Biochemist: A tyrosine sits amid aspartates near the N terminus of our target, a LuxR family transcriptional regulator from Gryllotalpicola.

The target sequence: MPEPHDDYDLTGRELQILGLLAHGLTAAAIGRYLRISDRTVRKHLENSYRKLHCSDRLVAVDRARAAGLLPKLPIVPPSAEARES

The starting antibody Fv, numbered sequentially along each chain: VH: EVQLVESGGGLVQPGGSLRLSCATSGYDFDDLNLHWVRQAPGKGLEWVASIRVVFSYANYNQRFKGRFTISLDKSKRTAYLQMNSLRAEDTAVYYCASLQSRYRDYWGQGTLVTVSS VL: DIQMTQSPSSLSASVGDRVTITCRASQSVYFLGTNSLHWYQQKPGKAPKVLISYASRLQSGVPSRFSGSGSGTDFTLTISSLQPEDFATYYCQHRLSFPYTFGQGTKVEIK

The predicted pose of the binder on its target:
Amino acid sequence: MPEPHDDYDLTGRELQILGLLAHGLTAAAIGRYLRISDRTVRKHLENSYRKLHCSDRLVAVDRARAAGLLPKLPIVPPSAEARES
Amino acid sequence: EVQLVESGGGLVQPGGSLRLSCATSGYDFDDLNLHWVRQAPGKGLEWVASIRVVFSYANYNQRFKGRFTISLDKSKRTAYLQMNSLRAEDTAVYYCASLQSRYRDYWGQGTLVTVSS
Amino acid sequence: DIQMTQSPSSLSASVGDRVTITCRASQSVYFLGTNSLHWYQQKPGKAPKVLISYASRLQSGVPSRFSGSGSGTDFTLTISSLQPEDFATYYCQHRLSFPYTFGQGTKVEIK
Repeated sequence: MPEPHDDYDLTGRELQILGLLAHGLTAAAIGRYLRISDRTVRKHLENSYRKLHCSDRLVAVDRARAAGLLPKLPIVPPSAEARES
Repeated sequence: EVQLVESGGGLVQPGGSLRLSCATSGYDFDDLNLHWVRQAPGKGLEWVASIRVVFSYANYNQRFKGRFTISLDKSKRTAYLQMNSLRAEDTAVYYCASLQSRYRDYWGQGTLVTVSS
Repeated sequence: DIQMTQSPSSLSASVGDRVTITCRASQSVYFLGTNSLHWYQQKPGKAPKVLISYASRLQSGVPSRFSGSGSGTDFTLTISSLQPEDFATYYCQHRLSFPYTFGQGTKVEIK
């Protein structure tokens, strides 16, 4: 059982990355957008998955959305940035 | 040390406007989920609005949407509540609070807004 | 919207009594292994102070006589042995979905 979480202890950076994943960006694209390495993005994702009790990006995004942690509107301009799995 | 300090309360006539400030310290500002909560004299707590700082993503109690707007100045680590078209029933102490799991929930001291002729 | 209903609205008790306050949510506040339910204490003229987060997590510096229990829709705050400084109003709150809402409050008076 997960122990007490408000926002699942996700940091601002972890939320940014989950939001960008929700719009279909790859880890590499996220890294370019945030000016950090692909490896750093993957480390943040690993931490986010642990905090969200999952191991899959689609589940992670779904859980963050269902918890109301991500904005309804895209973090980047809509249709050009949005992607489905 | 973690602190939230509200300011900007005062007396205003019905129909008037007022901007409240919530200055924060002791946090990574982008980690914050800041809330405005109000309490009318002798009444309970009412959630007004919140903002997730990293996204500048605000959410409003529908009772106040359209009259109240949250904004941020990240360079000053400060959130603002712009209140327009104020009514007598908006008279309350307005609290800024940080409500998130990485830190204990912290509340400011509150700032009194009085809407009266 | 999720409504939070507290019971009782007020109570009087003596020092040393066990006090129990309940909070009922109109919909479950359980999500992904946690309950988004928080308890606050507010003394006259002061800001609220968090006592319990996520239904049962006692906040640092809060006396161990305070405890929280429950899951889903029904939650309880217990003060095992009431002290004079516990005279206050207590609120529950959920933060599962917008709008976040508080219970109407429970005023605890010391006889």

Structural biologist: The structures and every gain or loss in binding come from computation, not measurement. Each mutant is compared with its parent, the best design so far.

Biochemist: What does VL Y54L do?

Structural biologist: Predicted affinity is about unchanged, so the parent stays. The CDR-L2 tyrosine hydrogen-bonds to target D6. Leucine cannot, and rests against target D7 in a shifted pose, so that bond seems dispensable here.

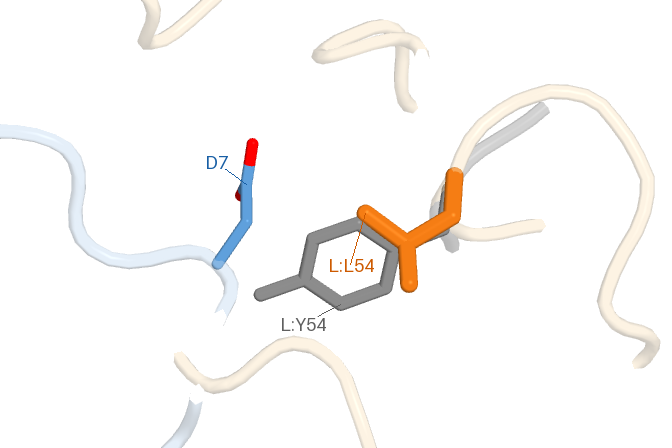
VL Y54L near target D7, old binder overlaid on the new pose, with the old side chain gray, the new orange and target residues blue. These views use one predicted model apiece and draw its polar contacts as dashes; a bond that most other predictions lack is treated as absent in the text.

Biochemist: And VH S101R/D105E with VL Y54F?

Structural biologist: The mutant underperforms in silico and cannot be placed reliably. It removes the hydroxyls through which VH S101 and VL Y54 bond to target D9 and D6, while VH D105 has no steady contact. No single change can be blamed.

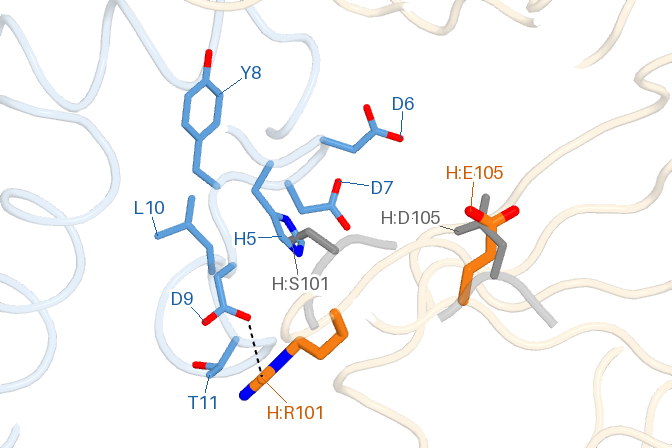
VH S101R/D105E beside target H5 through T11.

Biochemist: How about VH F55L/L99D with VL L32F?

Structural biologist: Predicted affinity decreases, and the docking is uncertain. In the parent, VH F55 covers target L15, Q16, L70, P71 and I75, VL L32 meets target Y8 and R63, and VH L99 has no lasting contact. Resizing the two packing residues may spoil the fit.

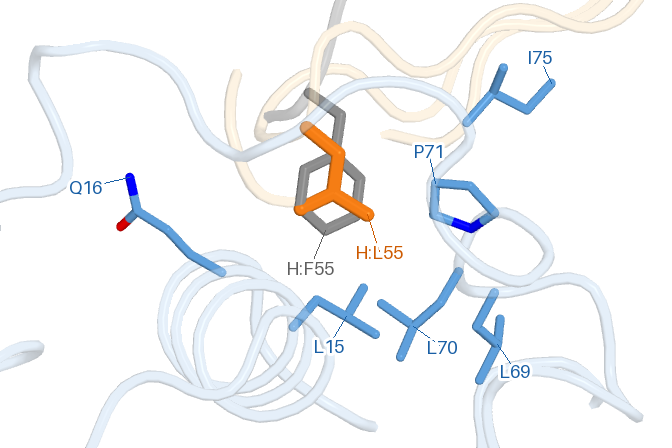
VH F55L with target L15, Q16, L69, L70, P71 and I75.

Biochemist: VH D31S?

Structural biologist: Predicted binding holds level, and we keep the parent. Although the pose moves, serine still touches target T11 and bonds to the G12 backbone, suggesting this CDR-H1 position needs no charge.

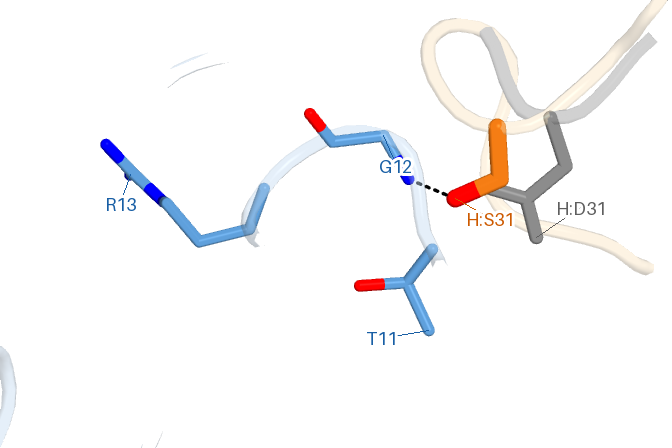
VH D31S with target T11, G12 and R13.

Biochemist: What about VL F31Y?

Structural biologist: That is expected to be a weaker binder, with no dependable pose. The CDR-L1 phenylalanine lies against target A66 and A67, a nonpolar helical surface that may accommodate an added hydroxyl poorly.

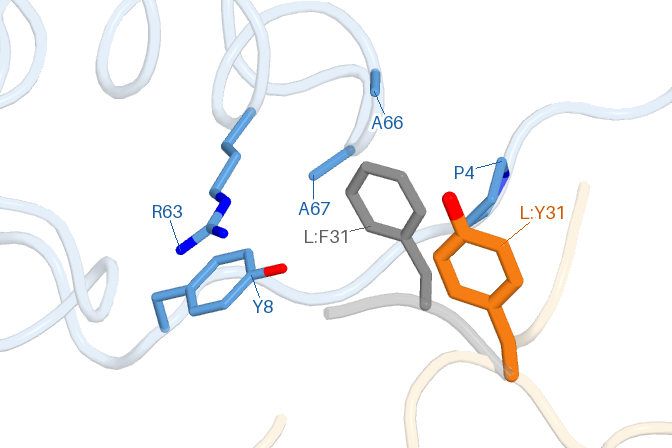
VL F31Y among target P4, Y8, R63, A66 and A67.

Biochemist: And VL S97P?

Structural biologist: It is predicted to boost binding and becomes the parent. Serine makes no steady contact from CDR-L3, whereas proline settles against target A67 and G68 and may stiffen the loop. VH R102 also gains a salt bridge to target D9.

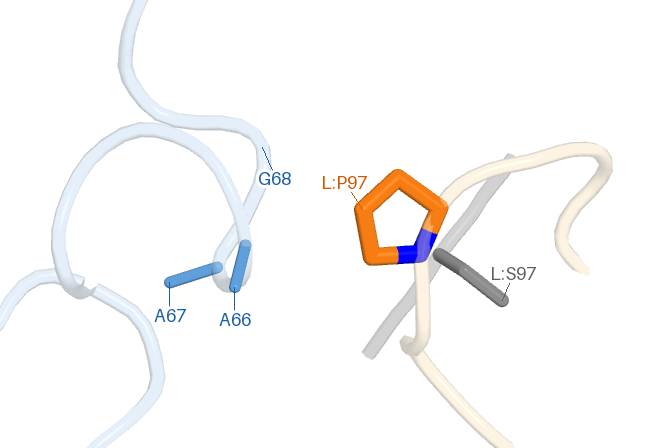
VL S97P beside target A66, A67 and G68.

Biochemist: What happens with VH D30H/R52N/S101Y?

Structural biologist: Predicted affinity decreases sharply, and no trustworthy pose emerges. In this parent, VH D30 only grazes target G12, and VH S101 makes a backbone hydrogen bond with target D7. VH R52 pairs with D7 and leans on target L15 and L69. Asparagine lacks its charge and reach, one plausible cause.

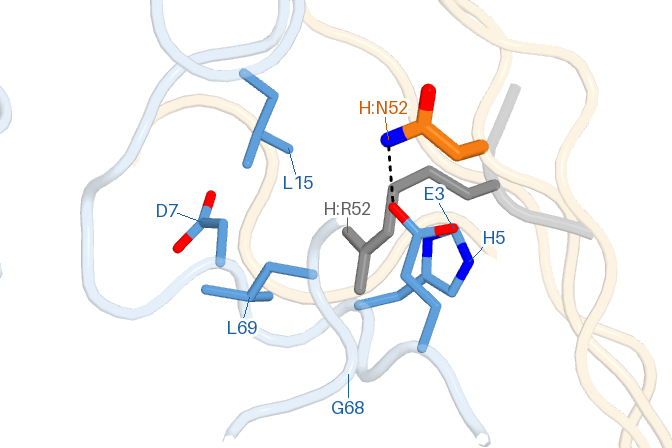
VH R52N with target E3, H5, D7, L15, G68 and L69.

Biochemist: VH R52W with VL F31M/R57V?

Structural biologist: This underperforms badly in silico, with its placement unresolved. Tryptophan cannot form the salt bridge to target D7, and VL gives up the ring against target A66 and A67 and the arginine against target P4. Their effects cannot be separated.

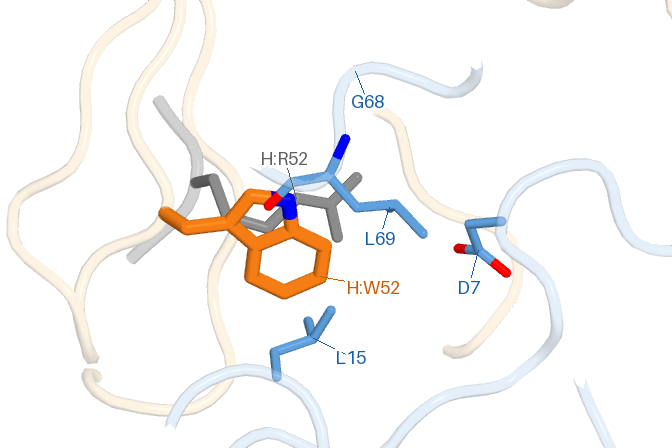
VH R52W with target D7, L15, G68 and L69.

Biochemist: How does VH Y57M with VL T34R/L96S fare?

Structural biologist: Predicted affinity increases, and all three carry forward. At VH 57, tyrosine touches only target P71, while flexible methionine spreads across L69, L70 and P71. VL 34 trades contact with target H5 for packing on D6 and Y8 and a bond to the D6 backbone. VL 96 has no steady contact either way. The credit belongs to the set.

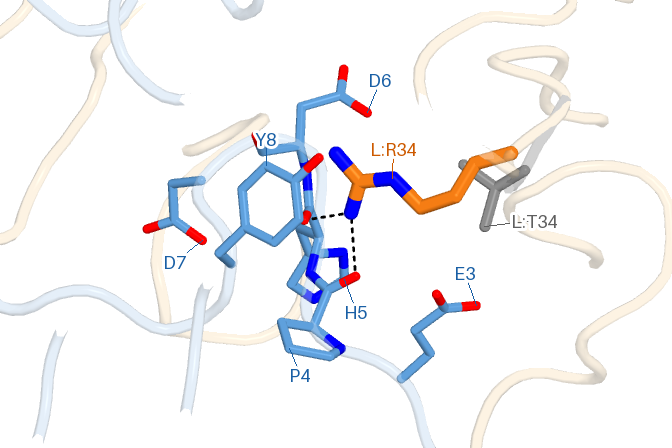
VL T34R alongside target E3 through Y8.

Biochemist: And VH F55S?

Structural biologist: It is expected to be a far weaker binder, without a credible pose. A small polar serine presumably cannot replace the CDR-H2 ring across target L15, Q16, L70 and P71.

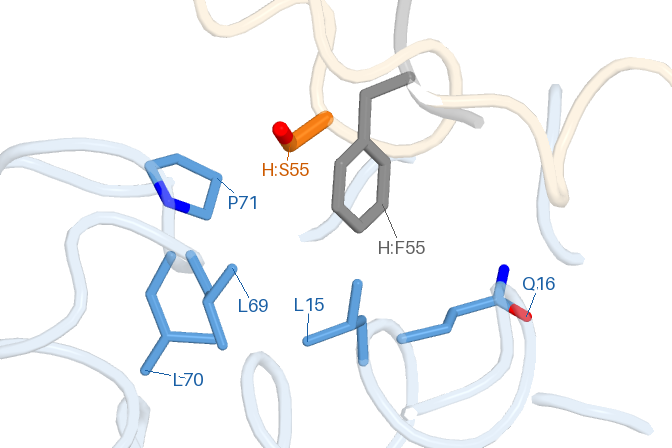
VH F55S with target L15, Q16, L69, L70 and P71.

Biochemist: What of VH M57Y/Q100H with VL S96F?

Structural biologist: Together they are predicted to diminish binding greatly. VH Y57 loses target L69 but bonds to the K72 backbone, VH 100 only brushes the target either way, and VL F96 reaches target A66 and A67. VL Y54 loses its packing on target D6. These mixed effects don't explain so large a drop.

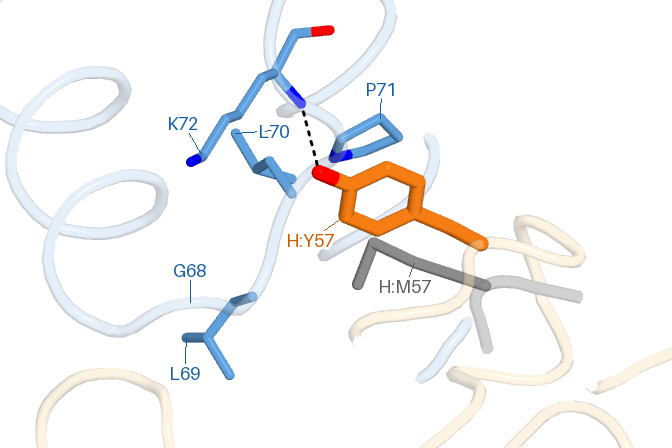
VH M57Y beside target G68 through K72.

Biochemist: VH F55L by itself?

Structural biologist: Predicted affinity decreases steeply. Leucine keeps target L15 but loses Q16, L70 and P71. The pose shifts, and VH D31 loses its bond to target G12. Taken with the serine result, this suggests the patch needs a broad ring, not just hydrophobicity.

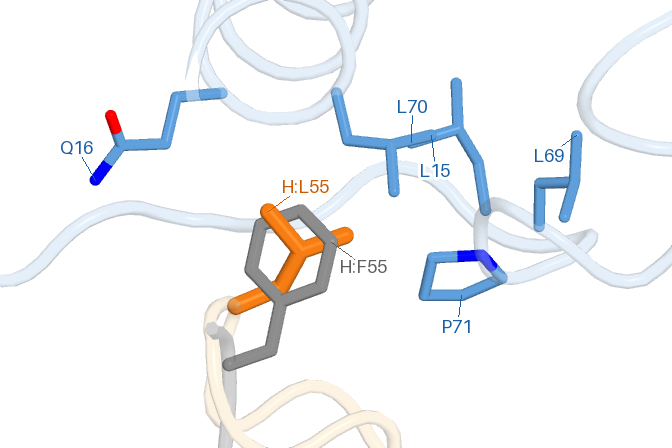
VH F55L with target L15, Q16, L69, L70 and P71.

Biochemist: And VH N33K?

Structural biologist: It outperforms the parent in silico and replaces it. The CDR-H1 asparagine has no stable contact, but lysine forms a salt bridge with target D7, as VH R52 now does again. VH D31 also bonds to the target R13 backbone. Positive charge appears to suit this acidic loop.

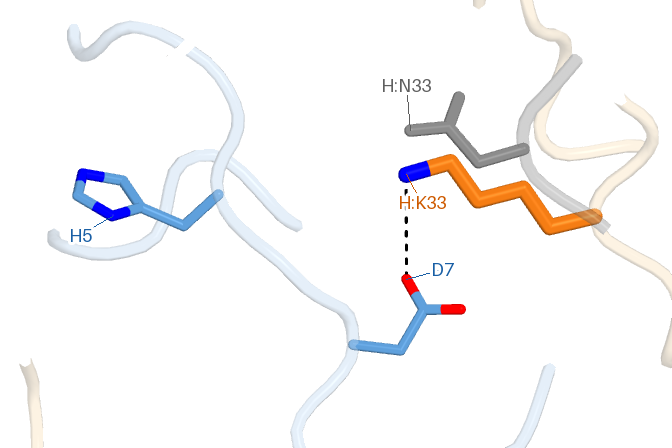
VH N33K near target H5 and D7.

Biochemist: What about VH M57Y with VL S96Q/P97S?

Structural biologist: We expect a much weaker binder. VH 57 keeps only target P71. In this parent, VL S96 bonds to target H5 and Y8, and VL P97 packs against H5; neither replacement holds on. The pose moves and VH K33 loses target D7, so the damage looks distributed.

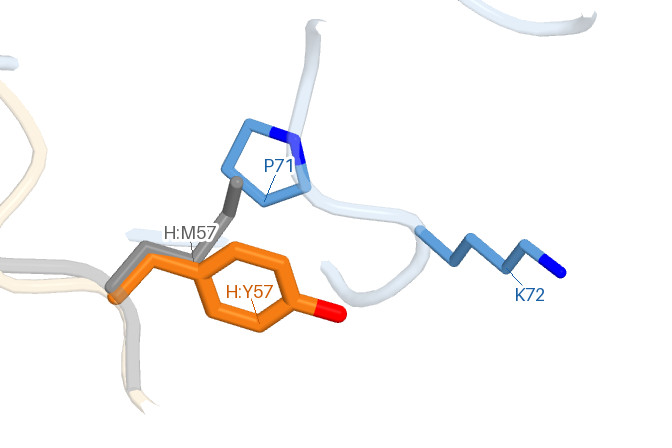
VH M57Y near target P71 and K72, old binder overlaid on the new pose.

Biochemist: And VL R34Y?

Structural biologist: It is predicted to diminish binding severely. The arginine now pairs with target D9, packs on Y8 and bonds to the Y8 and K51 backbones. Neutral tyrosine touches only target P4, in a shifted pose that also breaks the VH K33 salt bridge. The arginine probably anchors the acidic loop.

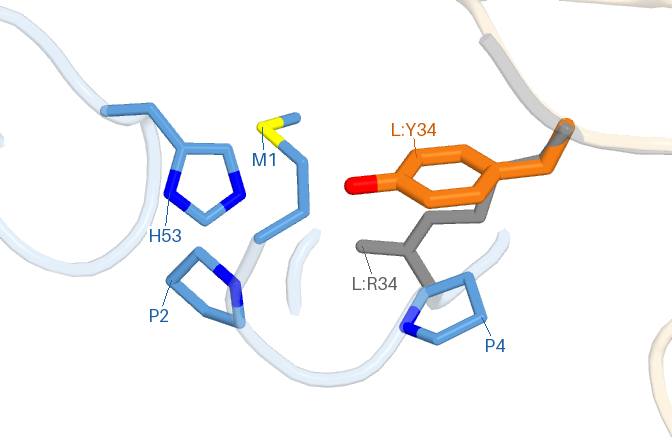
VL R34Y with target M1, P2, P4 and H53, old binder overlaid on the new pose.

Biochemist: Which design comes out best overall?

Structural biologist: The one carrying VH N33K/Y57M and VL T34R/L96S/S97P. It is expected to be a far stronger binder than the start, with a confidently modelled interface.

Its sequence: VH: EVQLVESGGGLVQPGGSLRLSCATSGYDFDDLKLHWVRQAPGKGLEWVASIRVVFSMANYNQRFKGRFTISLDKSKRTAYLQMNSLRAEDTAVYYCASLQSRYRDYWGQGTLVTVSS VL: DIQMTQSPSSLSASVGDRVTITCRASQSVYFLGRNSLHWYQQKPGKAPKVLISYASRLQSGVPSRFSGSGSGTDFTLTISSLQPEDFATYYCQHRSPFPYTFGQGTKVEIK

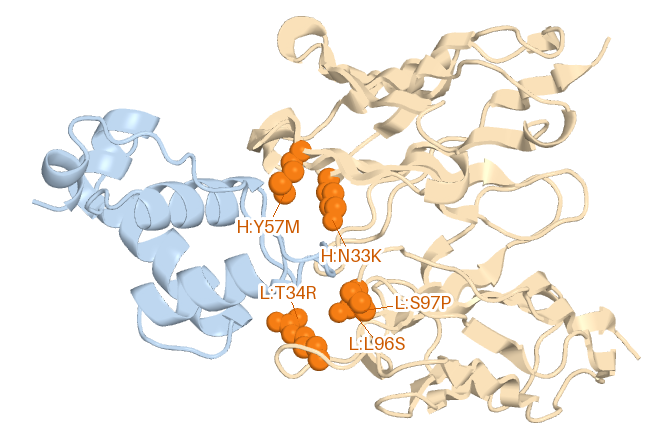
The final complex, target pale blue and binder pale orange, with side chains that differ from the start as orange spheres.

Biochemist: So what does this target want?

Structural biologist: The predictions favor positive side chains along its acidic loop: VH K33 and R52 at D7, VL R34 and R57 at D9, and VL R95 at D6. They favor nonpolar cover elsewhere, with VH F55 across target L15, Q16, L70 and P71, and VL F31 at target A66 and A67. Flexible VH M57 beside target L69 to P71 and small, polar VL S96 at target H5 and Y8 also fit, though neither is changed alone. Proline is preferred to serine at VL 97.

VH 31 and VL 54 tolerate substitution, at least in the starting design. The predictions argue against shrinking VH F55, adding a hydroxyl to VL F31 or swapping VL R34 for tyrosine, and, less directly, against removing the charge at VH 52.